A nanobody against a gammaproteobacterial YqcC-like domain-containing protein

The target is a YqcC-like domain-containing protein from Gammaproteobacteria, possibly a single domain of it: MMHQQVAVLLSQIEIELKNLQLWSVVPPSAEALASQAPFCCDTMPLEHWLQFIFIPRMGALVEGRLPLPVSIAVCPIAEEAFAPVTEEKLKLINRIADLDQLLSGKRIQQSARC

The starting nanobody, numbered sequentially rather than by an antibody scheme, is: QVQLVESGGGLVQAGGSLRLSCAASGSVFSGYVMGWYRQAPGKQRELVAAIIASIPLPYADSVKGRFTISRDNAKNTVYLQMNSLKPGDTAVYYCNLKRYGASHSESYWGQGTQVTVSS

Predicted starting complex, target first:
């Protein structure tokens, strides 16, 4: 079931963010969270957008059985934001690419795979 | 540690409008997902609309184009503007506040407010 598979990938992304010490205990300000720029790129680093906006948004869609996005490409943005993509970062990048592939049917990834 | 107080429900004729409010008190920050669920008699509770910070999530298909969620982060209050109401919208509407994360979630519910749409 696609919603359950998304839930698993969101959990794995959270784990990898924590393993890289990118999971923050301090939330962004209300103003930062209200950014209308793509990925809130003008107010926060990508890992905060993942933690405080993307994961909660996707989690709510899964729980509510609402339509999931079918046209996403987070992996290219993640490869740029986390450049250089070292071996320790590959697990995170792979899980994000897996999510792109699951939802959009496409995997745009330049970093090393399996 | 978080309390939610709903208001604004009532009886309205089909085609009418209502605005629900939910005020949150306690340790709340704008990164929580706030939303509205509804439950009609004999049916399962369903998500109607949710918002994170000031950006709404996609609405349930049954209310798209008729309901609008908004949030006043300074007051920790979420609103649901319900227009073009139909008898099928009759339900108890519950405010919900959640923090999502893979390793834990935190969820709070209001007591509910009745919305009744007569034909």
């Amino acid at each position: 079931m696609m919603h359950q598979q998304v839930a698993v990938l969101l959990s794995q992304i959270e784990i990898e963010l924590k393993n890289l010490q990118l999971w923050s205990v301090v939330p962004p300000s209300a103003e930062a969270l209200a950014s209308q720029a793509p990925f809130c790129c003008d107010t926060m680093p990508l890992e905060h957008w993942l933690q405080f906006i993307f994961i909660p948004r996707m989690g709510a869609l899964v729980e509510g059985r609402l339509p999931l996005p079918v046209s996403i490409a987070v992996c290219p943005i993640a490869e740029e934001a986390f450049a250089p993509v070292t071996e320790e970062k590959l697990k995170l990048i792979n899980r994000i690419a897996d999510l792109d592939q699951l939802l959009s049917g496409k995997r745009i990834q330049q970093s090393a795979r399996c | 540690q978080v309390q939610l107080v709903e208001s604004g429900g009532g009886l309205v004729q089909a085609g009418g409008s209502l605005r629900l409010s939910c005020a949150a008190s306690g340790s709340v920050f704008s990164g929580y997902v706030m939303g509205w669920y509804r439950q009609a008699p004999g049916k399962q509770r369903e998500l109607v609309a949710a918002i994170i910070a000031s950006i709404p999530l996609p609405y349930a298909d049954s209310v798209k184009g008729r309901f609008t969620i908004s949030r006043d982060n300074a007051k920790n209050t979420v609103y649901l503007q319900m227009n073009s109401l139909k008898p099928g919208d009759t339900a108890v509407y519950y405010c919900n506040l959640k923090r999502y994360g893979a390793s834990h979630s935190e969820s709070y519910w209001g007591q509910g407010t009745q919305v009744t749409v007569s034909s």

Every structure and every change in binding described here is computed by a model, and none is measured.

The first candidate makes the substitution A53->G in CDR2. The starting design has no reliable docked position, so the alanine cannot be assigned any contacts. The candidate ranks worse, and the starting design remains the template. The glycine version is no easier to place, leaving no structural explanation.

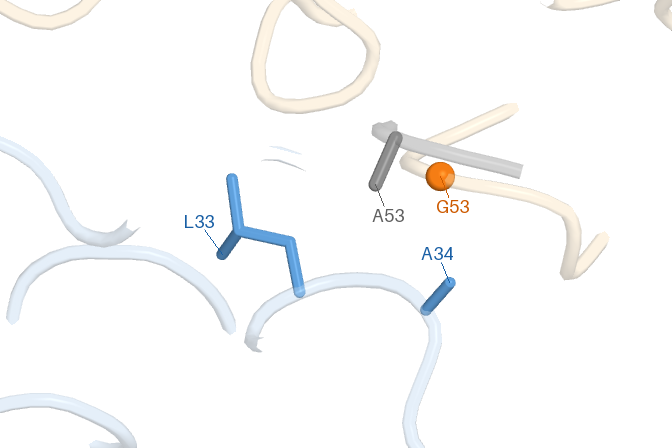
A53->G near target L33 and A34, with the old side chain in gray, the new one in orange and target residues in blue. Here and below, any dashes link polar atoms that lie close in one sampled model; the description keeps to bonds found in a majority of the models.

I55->Q/S103->T changes CDR2 and CDR3 together, again with no trustworthy contacts for the old residues. The modelled interface improves, and this candidate becomes the template. The binder now has a defined position: T103 rests on the target's helical S11 and E14 and hydrogen-bonds to E14, including through backbone, while Q55 only grazes target Q36 and R57. Threonine looks like the more useful change, but this pair cannot separate the two.

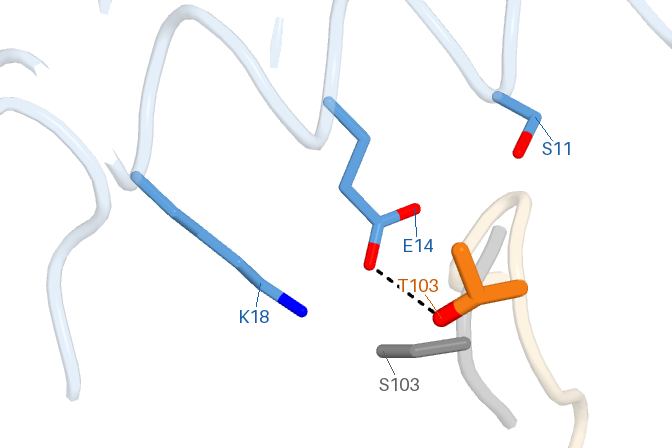
S103->T with target S11, E14 and K18.

K98->S/Y100->V alters two CDR3 residues. K98 forms a salt bridge with target E63, and Y100 lies across target P56, G59 and A60 while hydrogen-bonding to E63. The candidate is expected to be a much weaker binder and is dropped. The model can no longer place it with confidence, plausibly because a complementary charge and a broad ring are lost together.

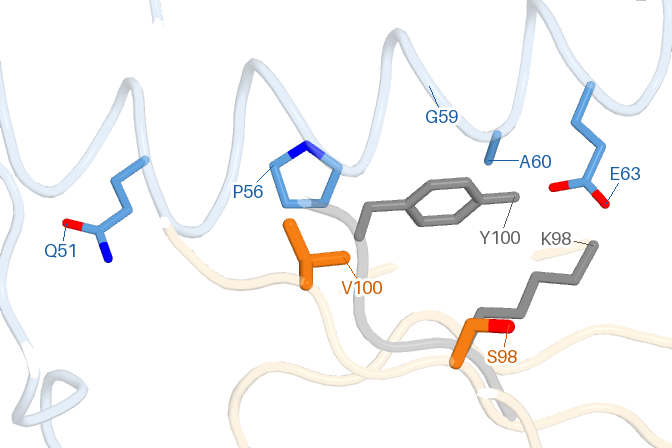
K98->S/Y100->V overlaid on the template's pose, with target Q51, P56, G59, A60 and E63.

In CDR2, I52->L replaces a residue that sits against target I53 and P56. It scores above the template and is carried forward. Leucine keeps the I53 contact and trades P56 for target R57. The two side chains are equal in size, so moving the branch point outward probably gives a better fit along this helix.

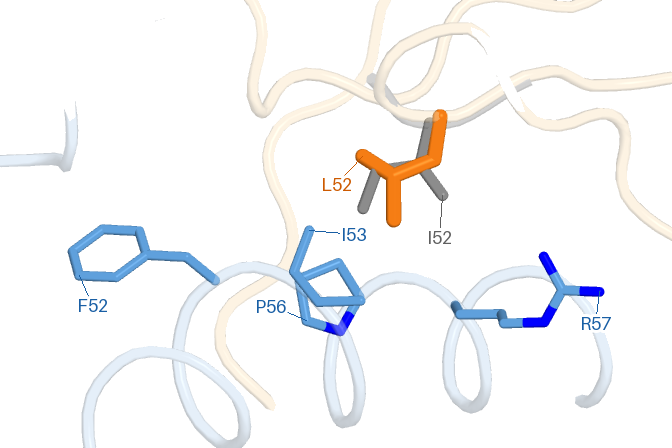
I52->L with target F52, I53, P56 and R57.

L57->G removes the CDR2 side chain that covers target R57, A60 and L61. This is expected to hurt badly, and the leucine stays. Glycine keeps just a faint contact with R57. The likely cost is an exposed hydrophobic patch, perhaps with a looser loop as well.

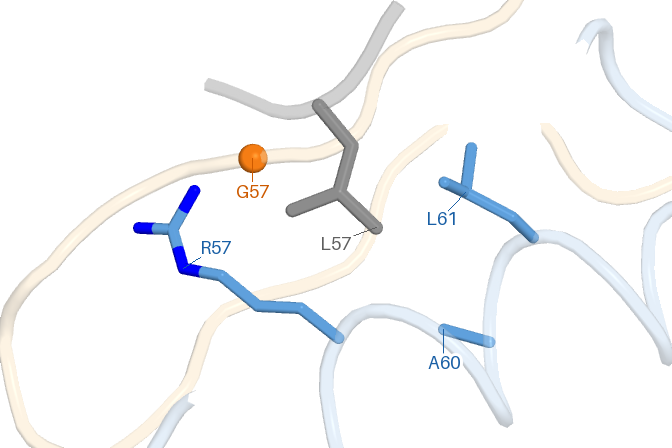
L57->G with target R57, A60 and L61.

S30->P changes a CDR1 residue that leans on target A30. The candidate ranks better and takes over as the template. Proline meets the same alanine, so no new partner accounts for the gain. Its ring may steady the loop and offer a more suitable nonpolar surface to the methyl group.

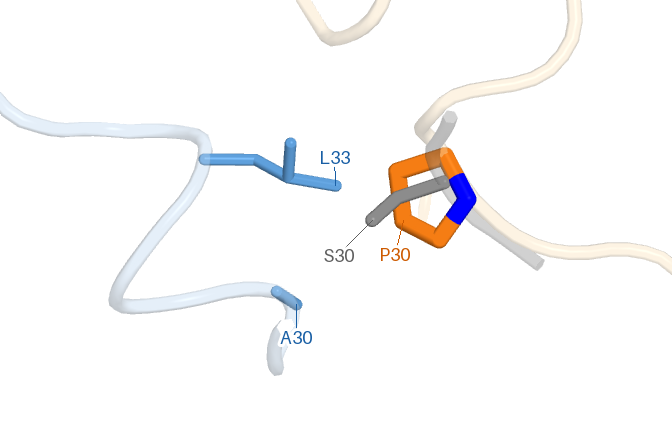
S30->P with target A30 and L33.

Next comes P58->M/Y100->L. P58, in CDR2, contacts target L61. Y100 covers target P56, G59 and A60, with hydrogen bonds to E63 and to the backbone of G59 and A60. The modelled interface deteriorates sharply, and neither substitution is kept. No dependable pose remains. Both new residues are hydrophobic, which suggests that this property alone cannot replace the shape or bonding of the old pair, though either change could be responsible.

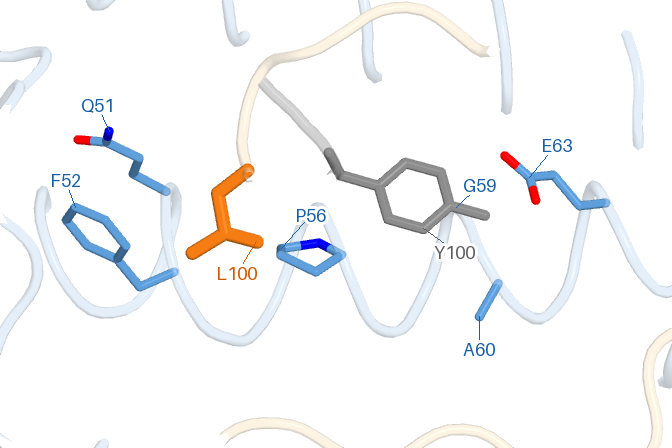
Y100->L with target Q51, F52, P56, G59, A60 and E63.

K98->I/G101->Q replaces the lysine paired with target E63 and a CDR3 glycine that brushes target E14 and W23. It scores far below the template and is discarded. The docking again becomes uncertain. Isoleucine cannot pair with a carboxylate, so the lost salt bridge is a reasonable suspect, but glutamine could also crowd a turn that needs glycine.

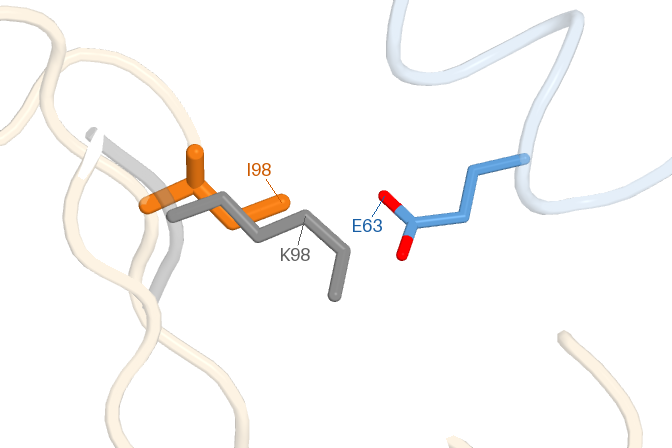
K98->I overlaid on the template's pose, with target E63.

A53->G is now tried on the current template, where the alanine has no consistent contact with the target. The substitution is expected to hurt and is not adopted. Glycine makes no steady contact either, yet the backbone hydrogen bond between binder T103 and target E14 disappears. The effect seems indirect, perhaps a more mobile CDR2 shifting how the binder sits.

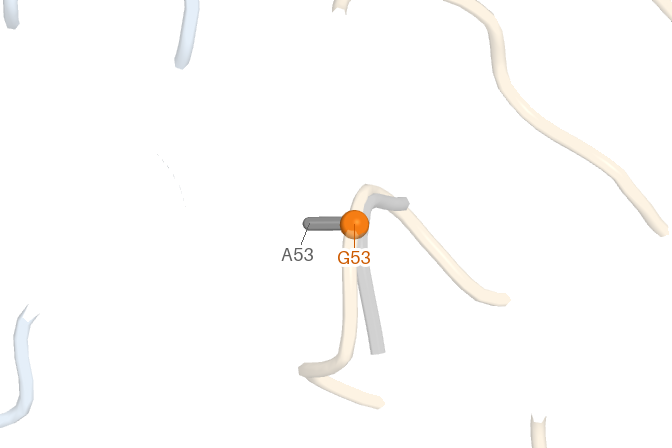
A53->G, with no target residue close enough to be drawn.

P30->G takes away the proline resting on target A30. The candidate ranks worse, so proline is retained. Glycine only skims target P27 and L33, and the neighboring binder F29 loses its packing against L33. Together with the serine comparison, this suggests that a rigid residue here helps hold CDR1 against the target.

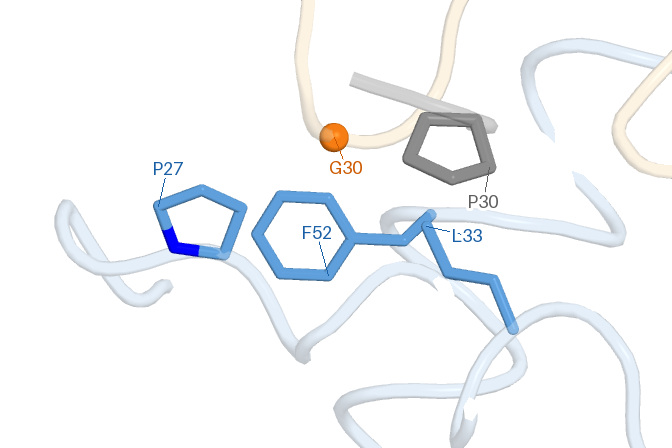
P30->G with the template overlaid on the candidate's pose, showing target P27, L33 and F52.

G31->S adds a small side chain where CDR1 lightly touches target L33, F52 and P56. The candidate ranks about level with the template, which stays unchanged. Serine settles against F52, but binder F29 comes away from L33, and the two effects may cancel.

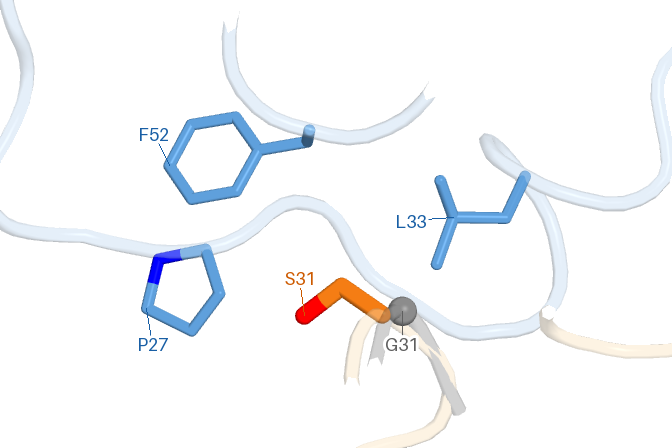
G31->S with target P27, L33 and F52.

P58->K/S105->K puts lysines in place of the proline on target L61 and a CDR3 serine with no regular target contact. A far weaker binder is expected, and the template stands. The model finds no convincing placement. A flexible, charged side chain seems a poor partner for L61, especially near the positive target R57, although the second lysine may share the blame.

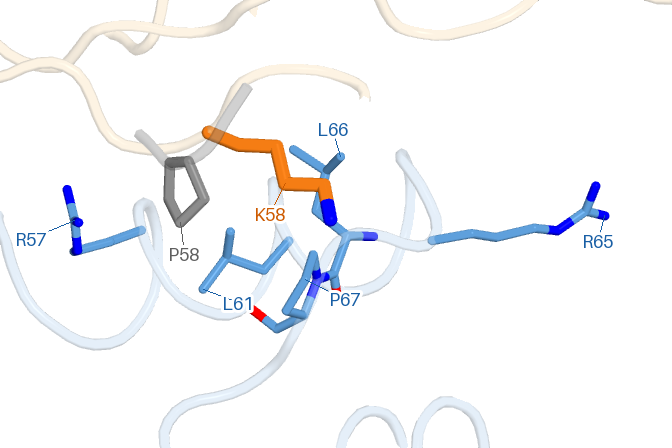
P58->K overlaid on the template's pose, with target R57, L61, R65, L66 and P67.

Y100->W/A102->G changes the tyrosine that covers and hydrogen-bonds to the target's P56 to E63 stretch, along with an alanine that makes a backbone hydrogen bond to target E14. The pair is expected to help and becomes the new template. W100 covers P56, G59 and A60 without the tyrosine's hydrogen bonds. G102 gives up its bond too and lightly touches target E14, W23 and I55, while binder T103 gains packing on target L10. A wider ring may suit the shallow surface left by glycine and alanine, and a more pliable loop may let T103 settle, but neither substitution is tested alone.

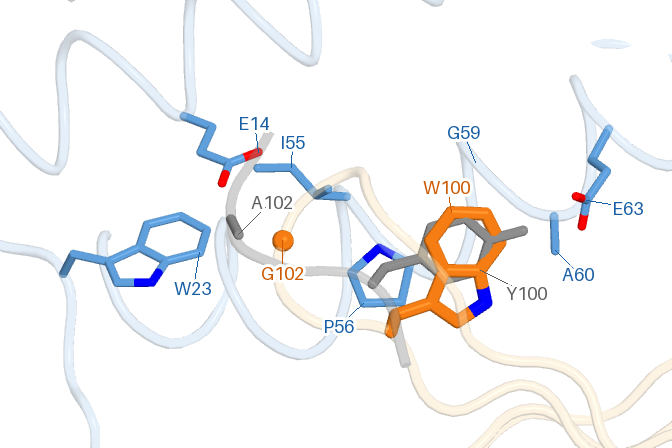
Y100->W/A102->G with target E14, W23, I55, P56, G59, A60 and E63.

A53->G returns in this background, where the alanine just reaches target L33. It scores below the template, and alanine is kept. Glycine loses that slight contact. Because the same substitution also ranks worse when there is no contact to lose, support for the shape of CDR2 is the likelier role of A53.

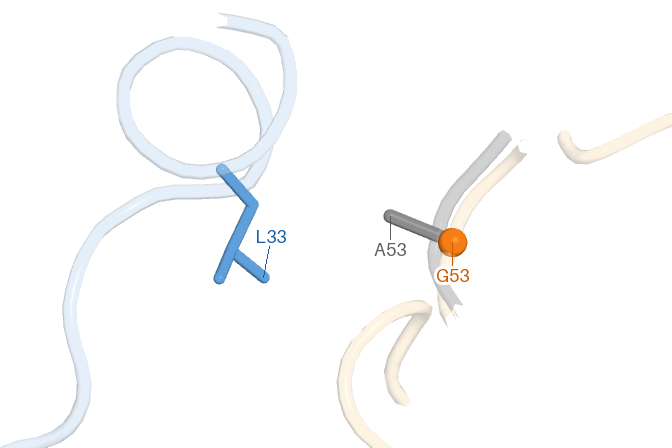
A53->G with target L33.

V33->N makes a polar residue of a CDR1 valine in marginal contact with target P56 and A60. The modelled interface deteriorates greatly, and the candidate is set aside. Asparagine grazes only P56. Elsewhere, binder K98 loses packing on target E63 and T103 loses a hydrogen bond to target E14. Valine may therefore help position CDR3, a job its own sparse contacts do not reveal.

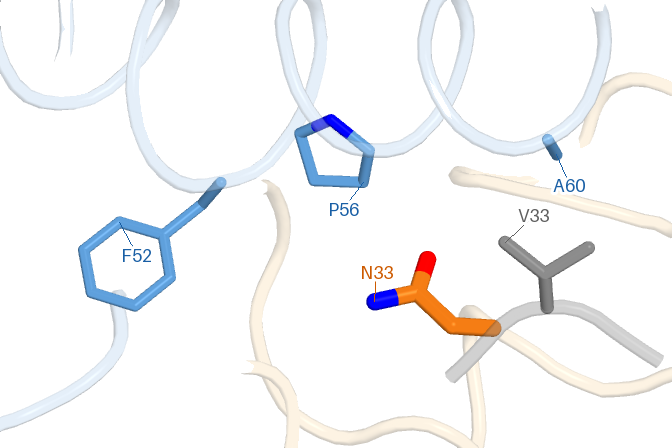
V33->N with target F52, P56 and A60.

W100->I/S105->H replaces the tryptophan on target P56, G59 and A60 and a serine that now just reaches target E63. The candidate ranks worse and is not carried forward. Isoleucine meets the same residues, and histidine packs against and hydrogen-bonds to E63. Binder V33 and L57 gain contact with target A60 and G102 gains a backbone hydrogen bond to E14, but T103 leaves target L10. The added contacts evidently do not compensate, possibly because isoleucine covers less of the helix than an aromatic ring.

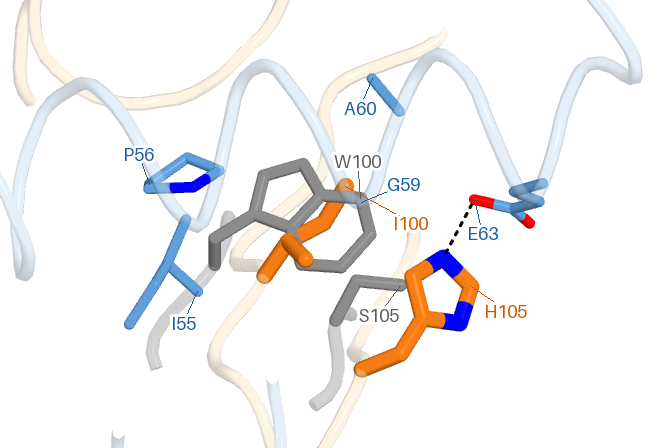
W100->I/S105->H with target I55, P56, G59, A60 and E63.

T103->S removes a methyl group from the residue that packs on target L10 and hydrogen-bonds to target E14. It scores far below the template, so threonine stays. Serine retains a hydroxyl yet makes only glancing contact with target E14 and K18. Binder V33 and L57 pick up target A60, and G102 bonds through backbone to E14, without rescuing the result. The methyl probably both supplies packing and orients the residue for hydrogen bonding. This single change also supports a real contribution from threonine in the earlier I55->Q/S103->T pair.

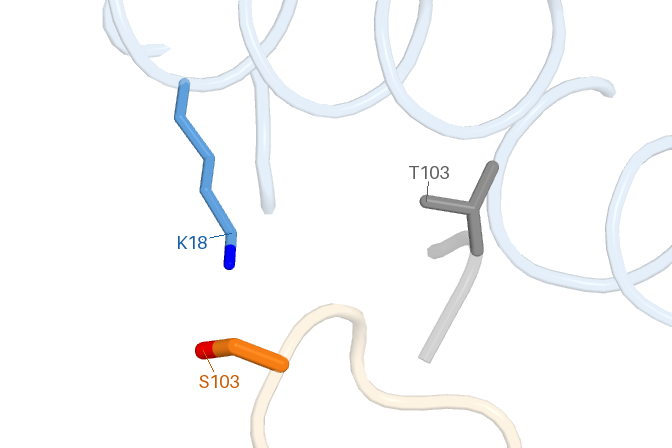
T103->S with the template overlaid on the candidate's pose, showing target K18.

The best design overall carries S30->P/I52->L/I55->Q/Y100->W/A102->G/S103->T. It ranks far above the start and has a confidently predicted interface. Its sequence is: QVQLVESGGGLVQAGGSLRLSCAASGSVFPGYVMGWYRQAPGKQRELVAAILASQPLPYADSVKGRFTISRDNAKNTVYLQMNSLKPGDTAVYYCNLKRWGGTHSESYWGQGTQVTVSS

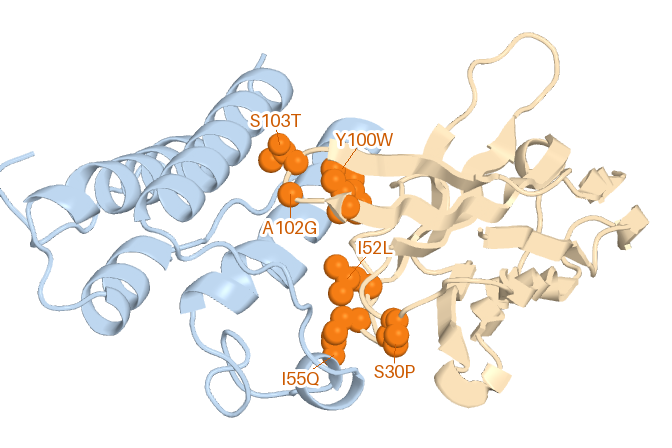
The final complex, with the target in pale blue, the binder in pale orange and the side chains that differ from the start as orange spheres.

The predictions favor a binder that covers the target's helical surface from I53 to E63 with nonpolar side chains and adds polar anchors at E14 and E63. In CDR3, they favor threonine at 103 against target L10 and E14, a large aromatic at 100 over target P56, G59 and A60, and lysine at 98 opposite E63. In CDR2, leucines at 52 and 57 and proline at 58 cover target I53, R57 and L61, while binder P56 makes a backbone hydrogen bond to R57. At the edges, binder F29 and P30 meet target P27, A30 and L33, and framework L47 meets target G64 and L66. The roles of F29, L47 and P56 are untested by substitution.

The model disfavors glycine at binder positions 30, 53 and 57, asparagine at 33 and serine at 103. It also disfavors replacing K98 or P58 and putting an aliphatic residue at 100, though that evidence comes only from paired substitutions. Residues with little direct contact, such as binder V33 and A53, appear worth preserving, and extra hydrogen bonds do not by themselves make a better predicted binder.